# Substitutions in an antibody Fv against a DUF2442 domain-containing protein

The starting design was an antibody Fv modelled against a DUF2442 domain-containing protein from Bacteroidota, where it lay across strand residues and a neighbouring helix. All structures and outcomes here were predicted rather than measured, and real binding may differ.

Target sequence: MNKITKISISEPYKLLCFFNNGEQRILDLEKILDPEKKFVSKVLTVNTFKKVRIDSFGGVSWEGVAEMKDLDGRIIPCDYDICPDFAYLNSTPI

Starting design: VH: QVQLQESGPGLVEPSGTLSLTCAVSGGSVSSDYPWTWVRQTPGTGLEWIGEILYTEVTFYNPSLKSRVTISVDKSKNQFSLKLSSVIAADTAAYYCARLGDGYDDVDYWGQGTLVTVSS VL: DIQMTQSPSSLSASVGDRVSITCRASQNIENNLNWYQQKPGKAPKLLINADNKLQSGVPSRVSGSGSGTDFTLTISSLQSEDFATYYCQQDYDFSITFGQGTKVEIK

Computed backbone of the complex, before any changes:
């Protein structure tokens, strides 16, 4: 399964992703994500984007950027995630 | 209070690798703050080199990124700079520093160390 | 990159004088402008972030103003400890850039 093992911000809103298969690929978030969406518009700000991390599944994540409803219908924060297979399929090789 | 101290060779041969370490005390490299390197020359002034988060995500100045590696050693509470293929123009005072929470203001600076690229 | 241009490059002043240093950004950076003071042989020290927010321990005679592309650092009554070089710095985009500095010297 694809897993990201290292990230560098290569250019504004672009990630150089190192995959467990040895590949290096560019993930261009402005190309992939719709900037008009609320949670995406938060990710696509300088200070938030710079806080990207690799999550426990080997994908990329921004902590607390998104929202979800709990069992009582309350709005609580959650992470904005991009799964590693989506990142792989939507990135370009160097 | 956070304190930062640079260390490393003060003289580097052309085409060699500049290698510096920043020791952090009074704080932790594992905190949410970005850790950064900035250099200064009389001719070019202050120039940001790049930054690293405790998650080891890096971002580098585009003009230097092909030659720069910044890394963190959480066990030693240190972060480091390597600049490869150095030239005379890389002669500068090098500062390690911390960027602010939520902003990229530089809130703590190291003492600075002069690195000279020999001719 | 966003270029930061300071003016003047140096100035001479006496204790008690009001001095102003300007910083111009090559594009609109909103209020994303920081000011630093540097004394010879020392690292820079952050004075002001977000255009006009004084850091702890910075005397109230120091102030920042402006927005967009034009910013000013003002010292309302210069004291002996204020003779230094001052730098502006933008944090609007991904890359950080600094102004070239303004040296404030004793007349």
């Amino acid at each position: 399964m694809n897993k990201i093992t290292k990230i560098s911000i290569s250019e504004p809103y672009k990630l150089l992703c190192f995959f467990n298969n040895g590949e290096q690929r560019i993930l261009d978030l402005e190309k992939i994500l719709d900037p008009e969406k609320k949670f995406v518009s938060k990710v696509l700000t300088v200070n938030t984007f710079k806080k990207v991390r690799i999550d426990s599944f080997g994908g990329v994540s921004w902590e607390g950027v998104a929202e979800m409803k709990d069992l009582d219908g309350r709005i609580i924060p959650c992470d904005y995630d991009i799964c590693p297979d989506f990142a792989y399929l939507n990135s370009t090789p160097i | 209070q956070v304190q930062l101290q640079e260390s490393g060779p003060g003289l580097v041969e052309p085409s060699g690798t500049l290698s510096l370490t920043c020791a952090v005390s009074g704080g932790s490299v594992s905190s949410d703050y970005p850790w950064t390197w900035v250099r200064q020359t009389p001719g070019t002034g202050l120039e940001w080199i790049g930054e690293i988060l405790y998650t080891e995500v890096t971002f580098y100045n585009p003009s230097l990124k092909s030659r720069v590696t910044i890394s963190v050693d959480k066990s030693k509470n240190q972060f480091s700079l390597k600049l490869s293929s150095v030239i005379a123009a890389d002669t500068a005072a090098y500062y390690c520093a911390r960027l602010g929470d939520g902003y990229d203001d530089v809130d703590y600076w190291g003492q600075g160390t002069l690195v000279t690229v020999s001719s | 990159d966003i270029q930061m241009t300071q003016s003047p490059s140096s100035l001479s002043a006496s204790v008690g004088d009001r001095v102003s240093i300007t910083c111009r950004a090559s594009q609109n950076i909103e209020n994303n402008l920081n000011w630093y003071q540097q004394k010879p042989g020392k690292a820079p020290k952050l004075l002001i972030n977000a255009d006009n927010k004084l850091q702890s321990g910075v005397p109230s005679r120091v102030s920042g103003s402006g927005s967009g592309t034009d910013f000013t650092l003002t010292i309302s009554s210069l004291q002996s400890e204020d003779f230094a070089t001052y730098y502006c710095q933008q944090d609007y985009d991904f890359s950080i850039t600094f102004g070239q500095g303004t040296k404030v010297e004793i007349k």

Numbering runs sequentially along each chain. Binder residues carry the label VH or VL, and unlabelled residues belong to the target.

CDR-H2 ran along a target strand, with VH T58 hydrogen bonding to S8 and the backbone of I9. Around it, VH T55 rested on R53, VH V57 on I7 and V52, and VH F59 on I9 and K50. Framework residue VH K65 reached the backbone of S10.

At the target helix, VH E51 and VH D104 formed salt bridges with K50, VH D101 paired with K51, and the backbone of VH G102 hydrogen bonded to N47. From CDR-L3, VL F94 nestled among I9, P12, Y13, V46, F49 and K50.

Each candidate was made from, and compared with, the best design so far, called the parent.

## Candidate 1: VH F59N

With VH F59N, the Fv was predicted to bind more tightly, and it became the parent. The CDR-H2 phenylalanine had touched target I9 and K50, whereas the smaller, polar asparagine touched only I9. The backbone hydrogen bond from VL F94 to K50 also disappeared. These losses did not explain the gain, although a large ring may have fitted awkwardly beside the strand.

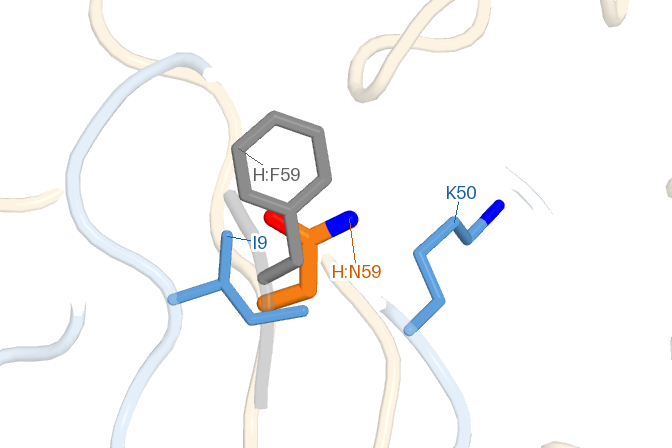
VH F59N beside target I9 and K50, with the old side chain in gray, the new one in orange and target residues in blue. These views use one predicted model apiece and draw its polar contacts as dashes; the text goes by what most predictions agree on, which may be fewer bonds.

## Candidate 2: VH D101Y + VH D104W + VL Y92L

VH D101Y + VH D104W + VL Y92L was predicted to bind far more weakly and was dropped. In the parent, the CDR-H3 aspartates had paired with target K51 and K50, while VL Y92 only grazed V46. The candidate could not be placed reliably. Trading complementary charges for bulky rings may have hurt, but no substitution was tested alone.

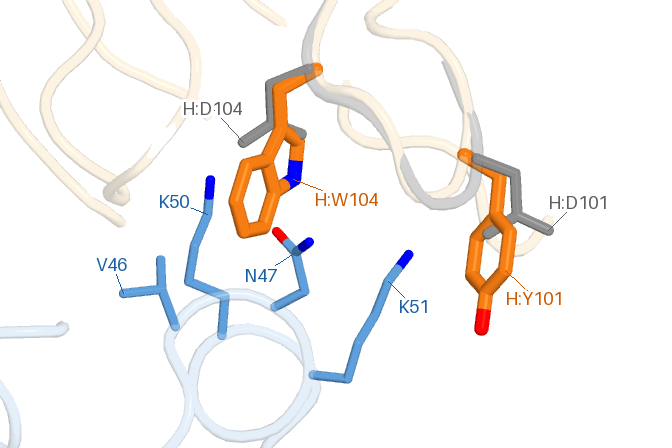
VH D101Y and VH D104W laid onto the parent's pose, near target V46, N47, K50 and K51.

## Candidate 3: VL F94K

Predicted binding was much weaker with VL F94K, so the parent stayed. The phenylalanine had occupied a largely hydrophobic patch around target I9, P12, Y13 and V46, and no dependable pose emerged for its replacement. A flexible, positively charged lysine probably suited that patch poorly, especially next to target K50.

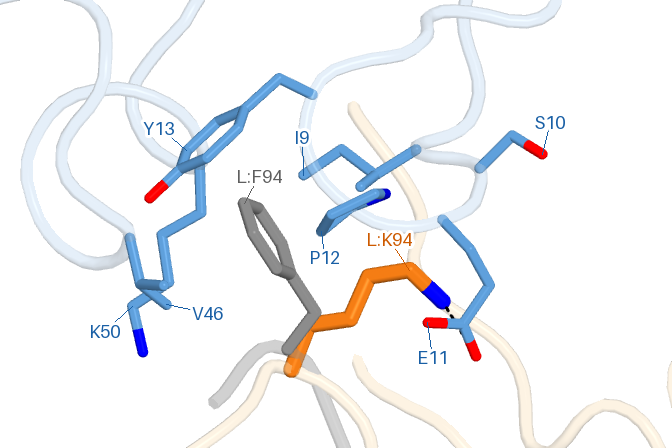
VL F94K among target I9, P12, Y13, V46 and K50.

## Candidate 4: VL F94L

The VL F94L candidate was also predicted to bind far more weakly and was set aside. Leucine still reached target I9, V46 and K50 and added E11, but it lost P12, Y13 and F49. A new salt bridge from VH D32 to K51 and contact between VH V57 and I9 did not compensate. Hydrophobicity alone seemed insufficient, since the broad, flat ring had covered surface that leucine missed.

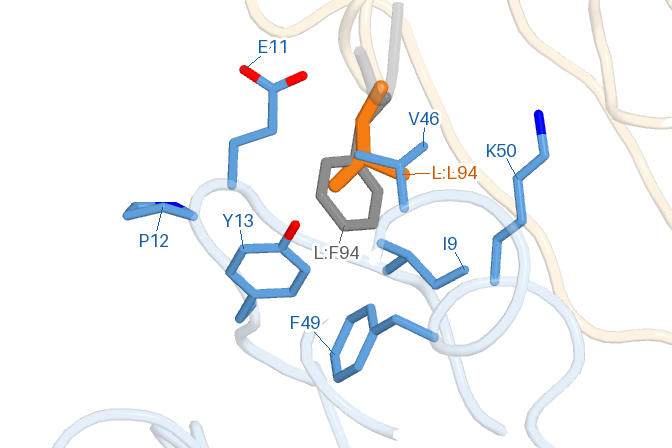
VL F94L with target I9, E11, P12, Y13, V46, F49 and K50.

## Candidate 5: VH E56W + VH V57W + VL Y92M

Combining VH E56W + VH V57W + VL Y92M weakened predicted binding greatly, and none was kept. VH V57 had sat against target I7 and V52, while VH E56 and VL Y92 had only skimmed I7 and V46, respectively. The new arrangement was too uncertain to interpret. Adjacent tryptophans might have crowded CDR-H2 against the strand, though the effects could not be separated.

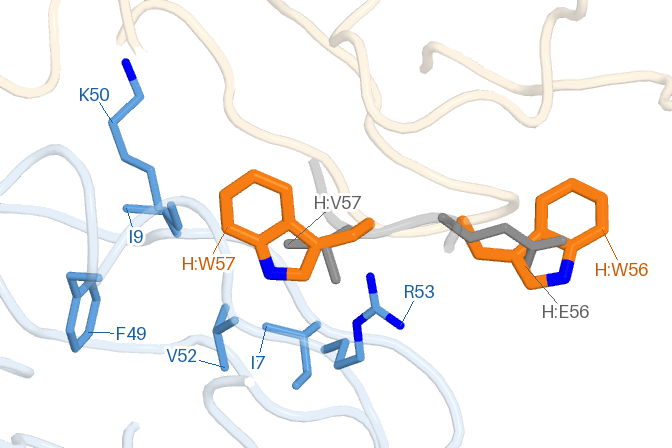
VH E56W and VH V57W superimposed on the parent's pose, near target I7, I9, V52 and R53.

## Candidate 6: VH P34F

VH P34F gave a candidate predicted to bind more tightly, and the substitution was carried forward. The CDR-H1 proline had hardly reached target K51, but phenylalanine lay against both K50 and K51. Lysine has a long hydrocarbon stem beneath its charge, which plausibly offered the ring a good surface.

Nearby, VH D32 replaced VH D101 as the salt-bridge partner of K51, and VH V57 exchanged its contact with V52 for one with I9.

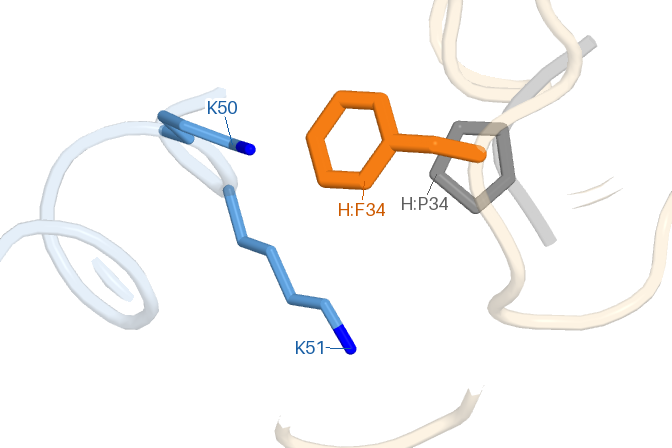
VH P34F beside target K50 and K51.

## Candidate 7: VH T55V

After VH T55V, the Fv was predicted to bind more weakly, so threonine stayed. It had leaned on target R53, whereas valine made no consistent target contact. CDR-H2 gained backbone hydrogen bonds to I7, and VH V57 moved from I9 to V52, but the backbone bonds from VH T58 to S8 and VH G102 to N47 were lost. Because valine resembles threonine in size, the missing hydroxyl may have changed how the loop sat.

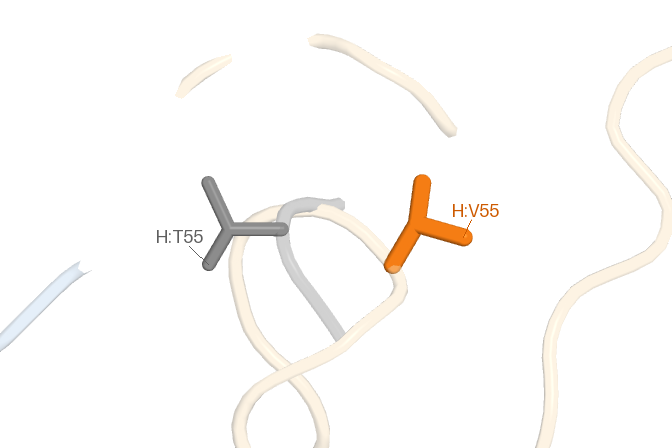
VH T55V with the parent laid onto the new pose and no target residue near enough to draw.

## Candidate 8: VH N59W

VH N59W was predicted to bind much more weakly and was discarded. Tryptophan touched target I9 as asparagine had, but neighbouring VH T58 lost its hydrogen bonds to S8. The indole probably disturbed the fit along the strand. Asparagine had now outperformed both phenylalanine and tryptophan, suggesting limited room here.

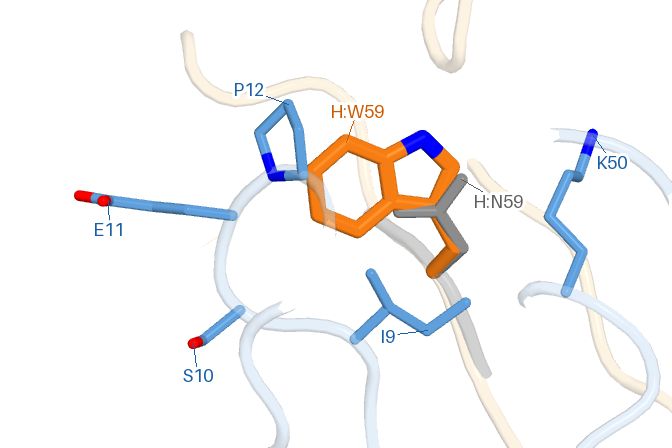
VH N59W near target I9, S10, E11, P12 and K50.

## Candidate 9: VH L53Y + VH T55P + VL F94Y

For VH L53Y + VH T55P + VL F94Y, the prediction was far weaker binding, leaving the parent in place. The original residues had contacted target K51, R53 and the hydrophobic patch, respectively, and the candidate had no trustworthy pose. Proline could have distorted CDR-H2, or the hydroxyl of VL Y94 could have been costly to bury. Neither explanation was isolated.

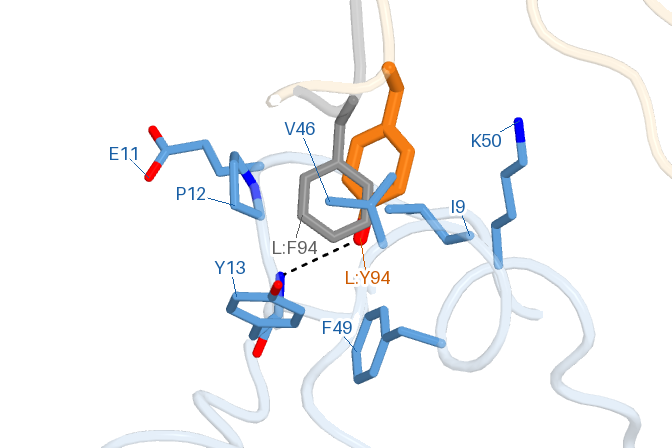
VL F94Y among target I9, P12, Y13, V46, F49 and K50.

## Candidate 10: VH D32W + VH L53D + VH T55W

The candidate carrying VH D32W + VH L53D + VH T55W was expected to bind far more weakly and went no further. VH D32 had held target K51 through a salt bridge, a backbone hydrogen bond and packing. VH L53 had also touched K51, and VH T55 had met R53. The new contacts could not be established, but changing size and charge together may have dismantled the fit around K51.

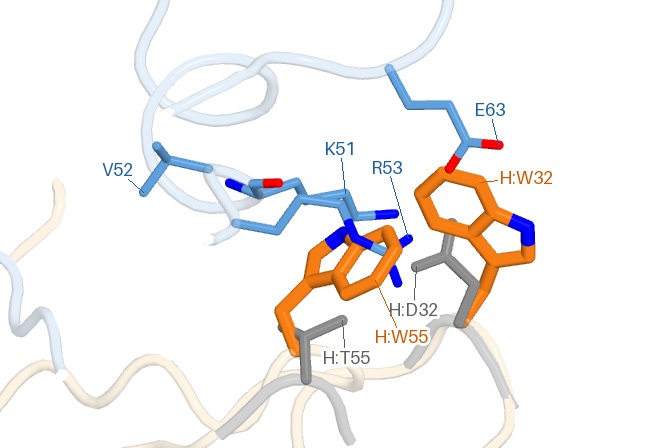
VH D32W and VH T55W overlaid on the parent's pose, with target K51, V52, R53 and E63.

## Candidate 11: VH G102D + VH D104Y + VL D91G

With VH G102D + VH D104Y + VL D91G, the Fv was predicted to bind more tightly, and all three passed into the new parent. VH Y104 gave up the salt bridge to target K50 and instead lay against N47 and K50, while VH E51 still supplied a countercharge. VH D102 preserved the backbone hydrogen bond to N47. VL position 91 had no stable target contact before or after.

Elsewhere, VH K65 regained the S10 backbone and VH D101 regained K51, while VH V57 left I9. The added aromatic packing may have helped, but the gain belonged to the whole set.

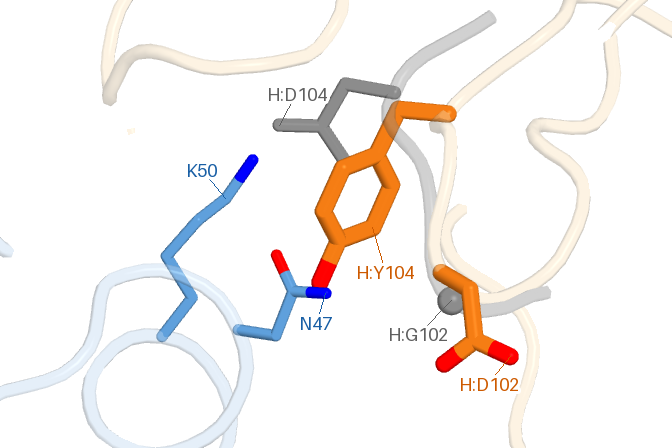
VH G102D and VH D104Y beside target N47 and K50.

## Candidate 12: VH D32Q + VH Y104W + VL D93Y

Modelled binding weakened with VH D32Q + VH Y104W + VL D93Y, and the parent was retained. Neutral glutamine lost the aspartate's entire hold on target K51. Tryptophan maintained the packing against N47 and K50 and added a hydrogen bond to N47, and VH V57 picked up V52. VL position 93 still only brushed V46. The loss at K51 plausibly outweighed the additions, though it was not tested separately.

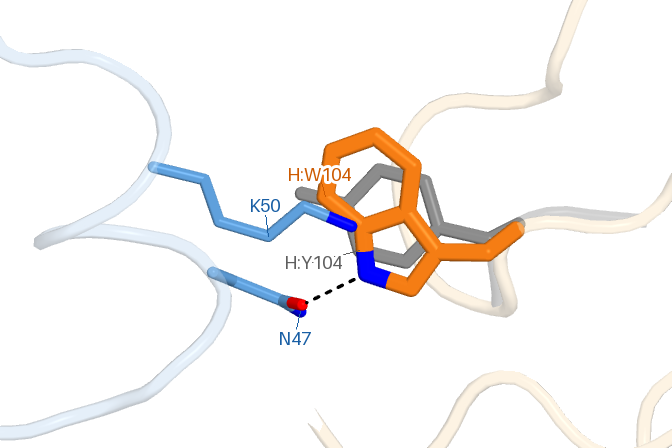
VH Y104W next to target N47 and K50.

## Candidate 13: VH Y54R

VH Y54R was predicted to bind more weakly and was not adopted. The CDR-H2 tyrosine had scarcely touched target R53, and arginine placed a like charge close to it. VH D32 also lost its salt bridge and hydrogen bond to K51, and VH Y104 lost N47, although other contacts formed with I7, K51 and V52. Repulsion from R53 may have shifted the wider interface.

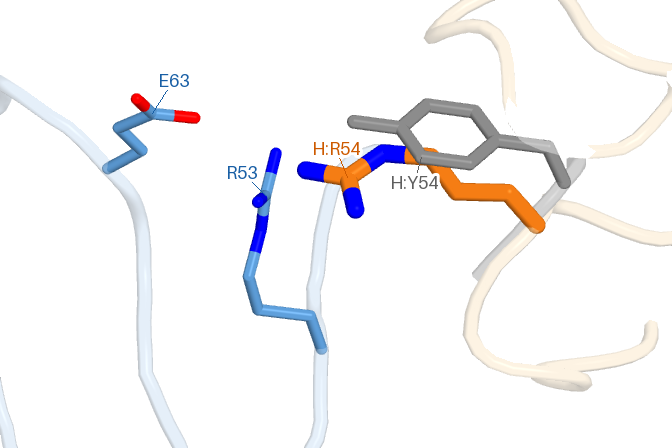
VH Y54R near target R53 and E63.

## Candidate 14: VH L53Y + VH E56G + VH D102E

Together, VH L53Y + VH E56G + VH D102E gave weaker predicted binding, so the parent stood. Each position kept its role: VH Y53 touched target K51, VH G56 grazed I7, and the VH E102 backbone bonded to N47. VH D32 lost its backbone hydrogen bond to K51, while VH V57 gained V52. These small changes offered no clear explanation.

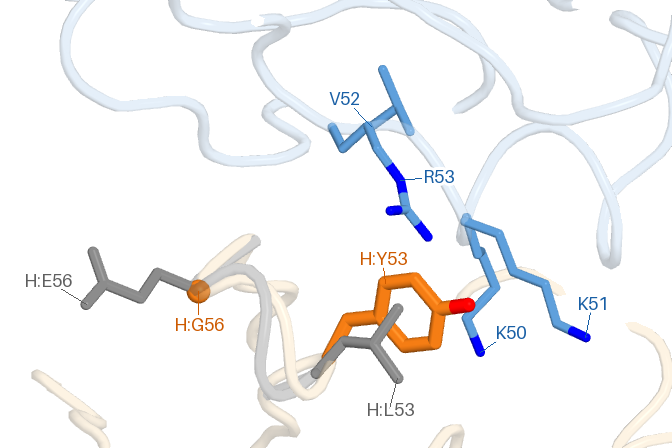
VH L53Y and VH E56G with target K50, K51, V52 and R53.

## Candidate 15: VL Y92F

VL Y92F left predicted binding essentially unchanged, and the parent kept its tyrosine. Either ring made only glancing contact with target V46, so the hydroxyl at this CDR-L3 position appeared to matter little.

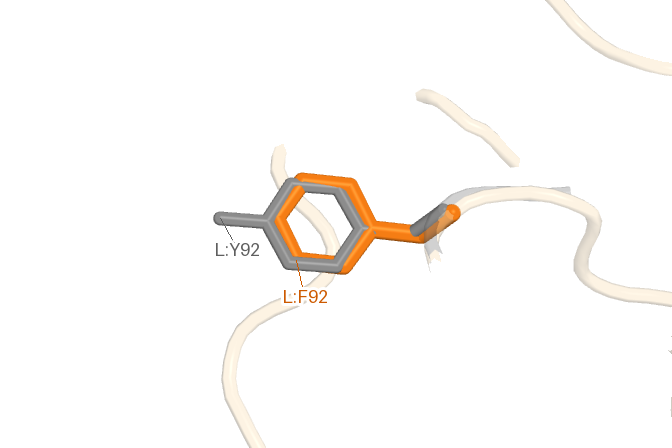
VL Y92F, with no target residue close enough to show.

## The final design and what the predictions favored

Candidate 11 was the best overall and was predicted to bind far more tightly than the starting design. It carried VH P34F + VH F59N + VH G102D + VH D104Y + VL D91G.

Final design: VH: QVQLQESGPGLVEPSGTLSLTCAVSGGSVSSDYFWTWVRQTPGTGLEWIGEILYTEVTNYNPSLKSRVTISVDKSKNQFSLKLSSVIAADTAAYYCARLGDDYYDVDYWGQGTLVTVSS VL: DIQMTQSPSSLSASVGDRVSITCRASQNIENNLNWYQQKPGKAPKLLINADNKLQSGVPSRVSGSGSGTDFTLTISSLQSEDFATYYCQQGYDFSITFGQGTKVEIK

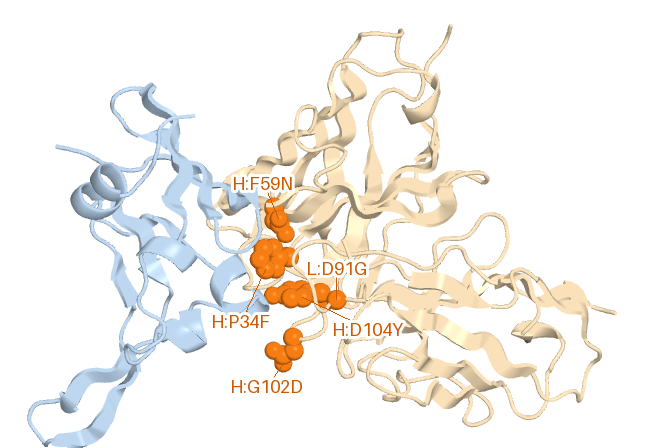
The whole final complex, with the target in pale blue, the binder in pale orange and side chains that differ from the start as orange spheres.

At the target's hydrophobic patch, the predictions favored phenylalanine at VL 94 over both leucine and lysine. Around target K50 and K51, they favored a mixture of acids for the charged tips (VH D32, VH E51 and VH D101) and aromatic or aliphatic side chains for packing (VH F34, VH L53 and VH Y104). Target N47 was held by the backbone of VH 102, whether glycine, aspartate or glutamate stood there.

Along the target strands, the predictions favored compact CDR-H2 residues: VH T55 against R53, VH V57 against I7, VH T58 bonded to S8 and I9, and VH N59 beside I9. They argued against a large ring at VH 59, valine at VH 55 and a positive charge next to target R53. On the less certain evidence of combined substitutions, they also discouraged crowding CDR-H2 with tryptophans or removing the acid at VH 32.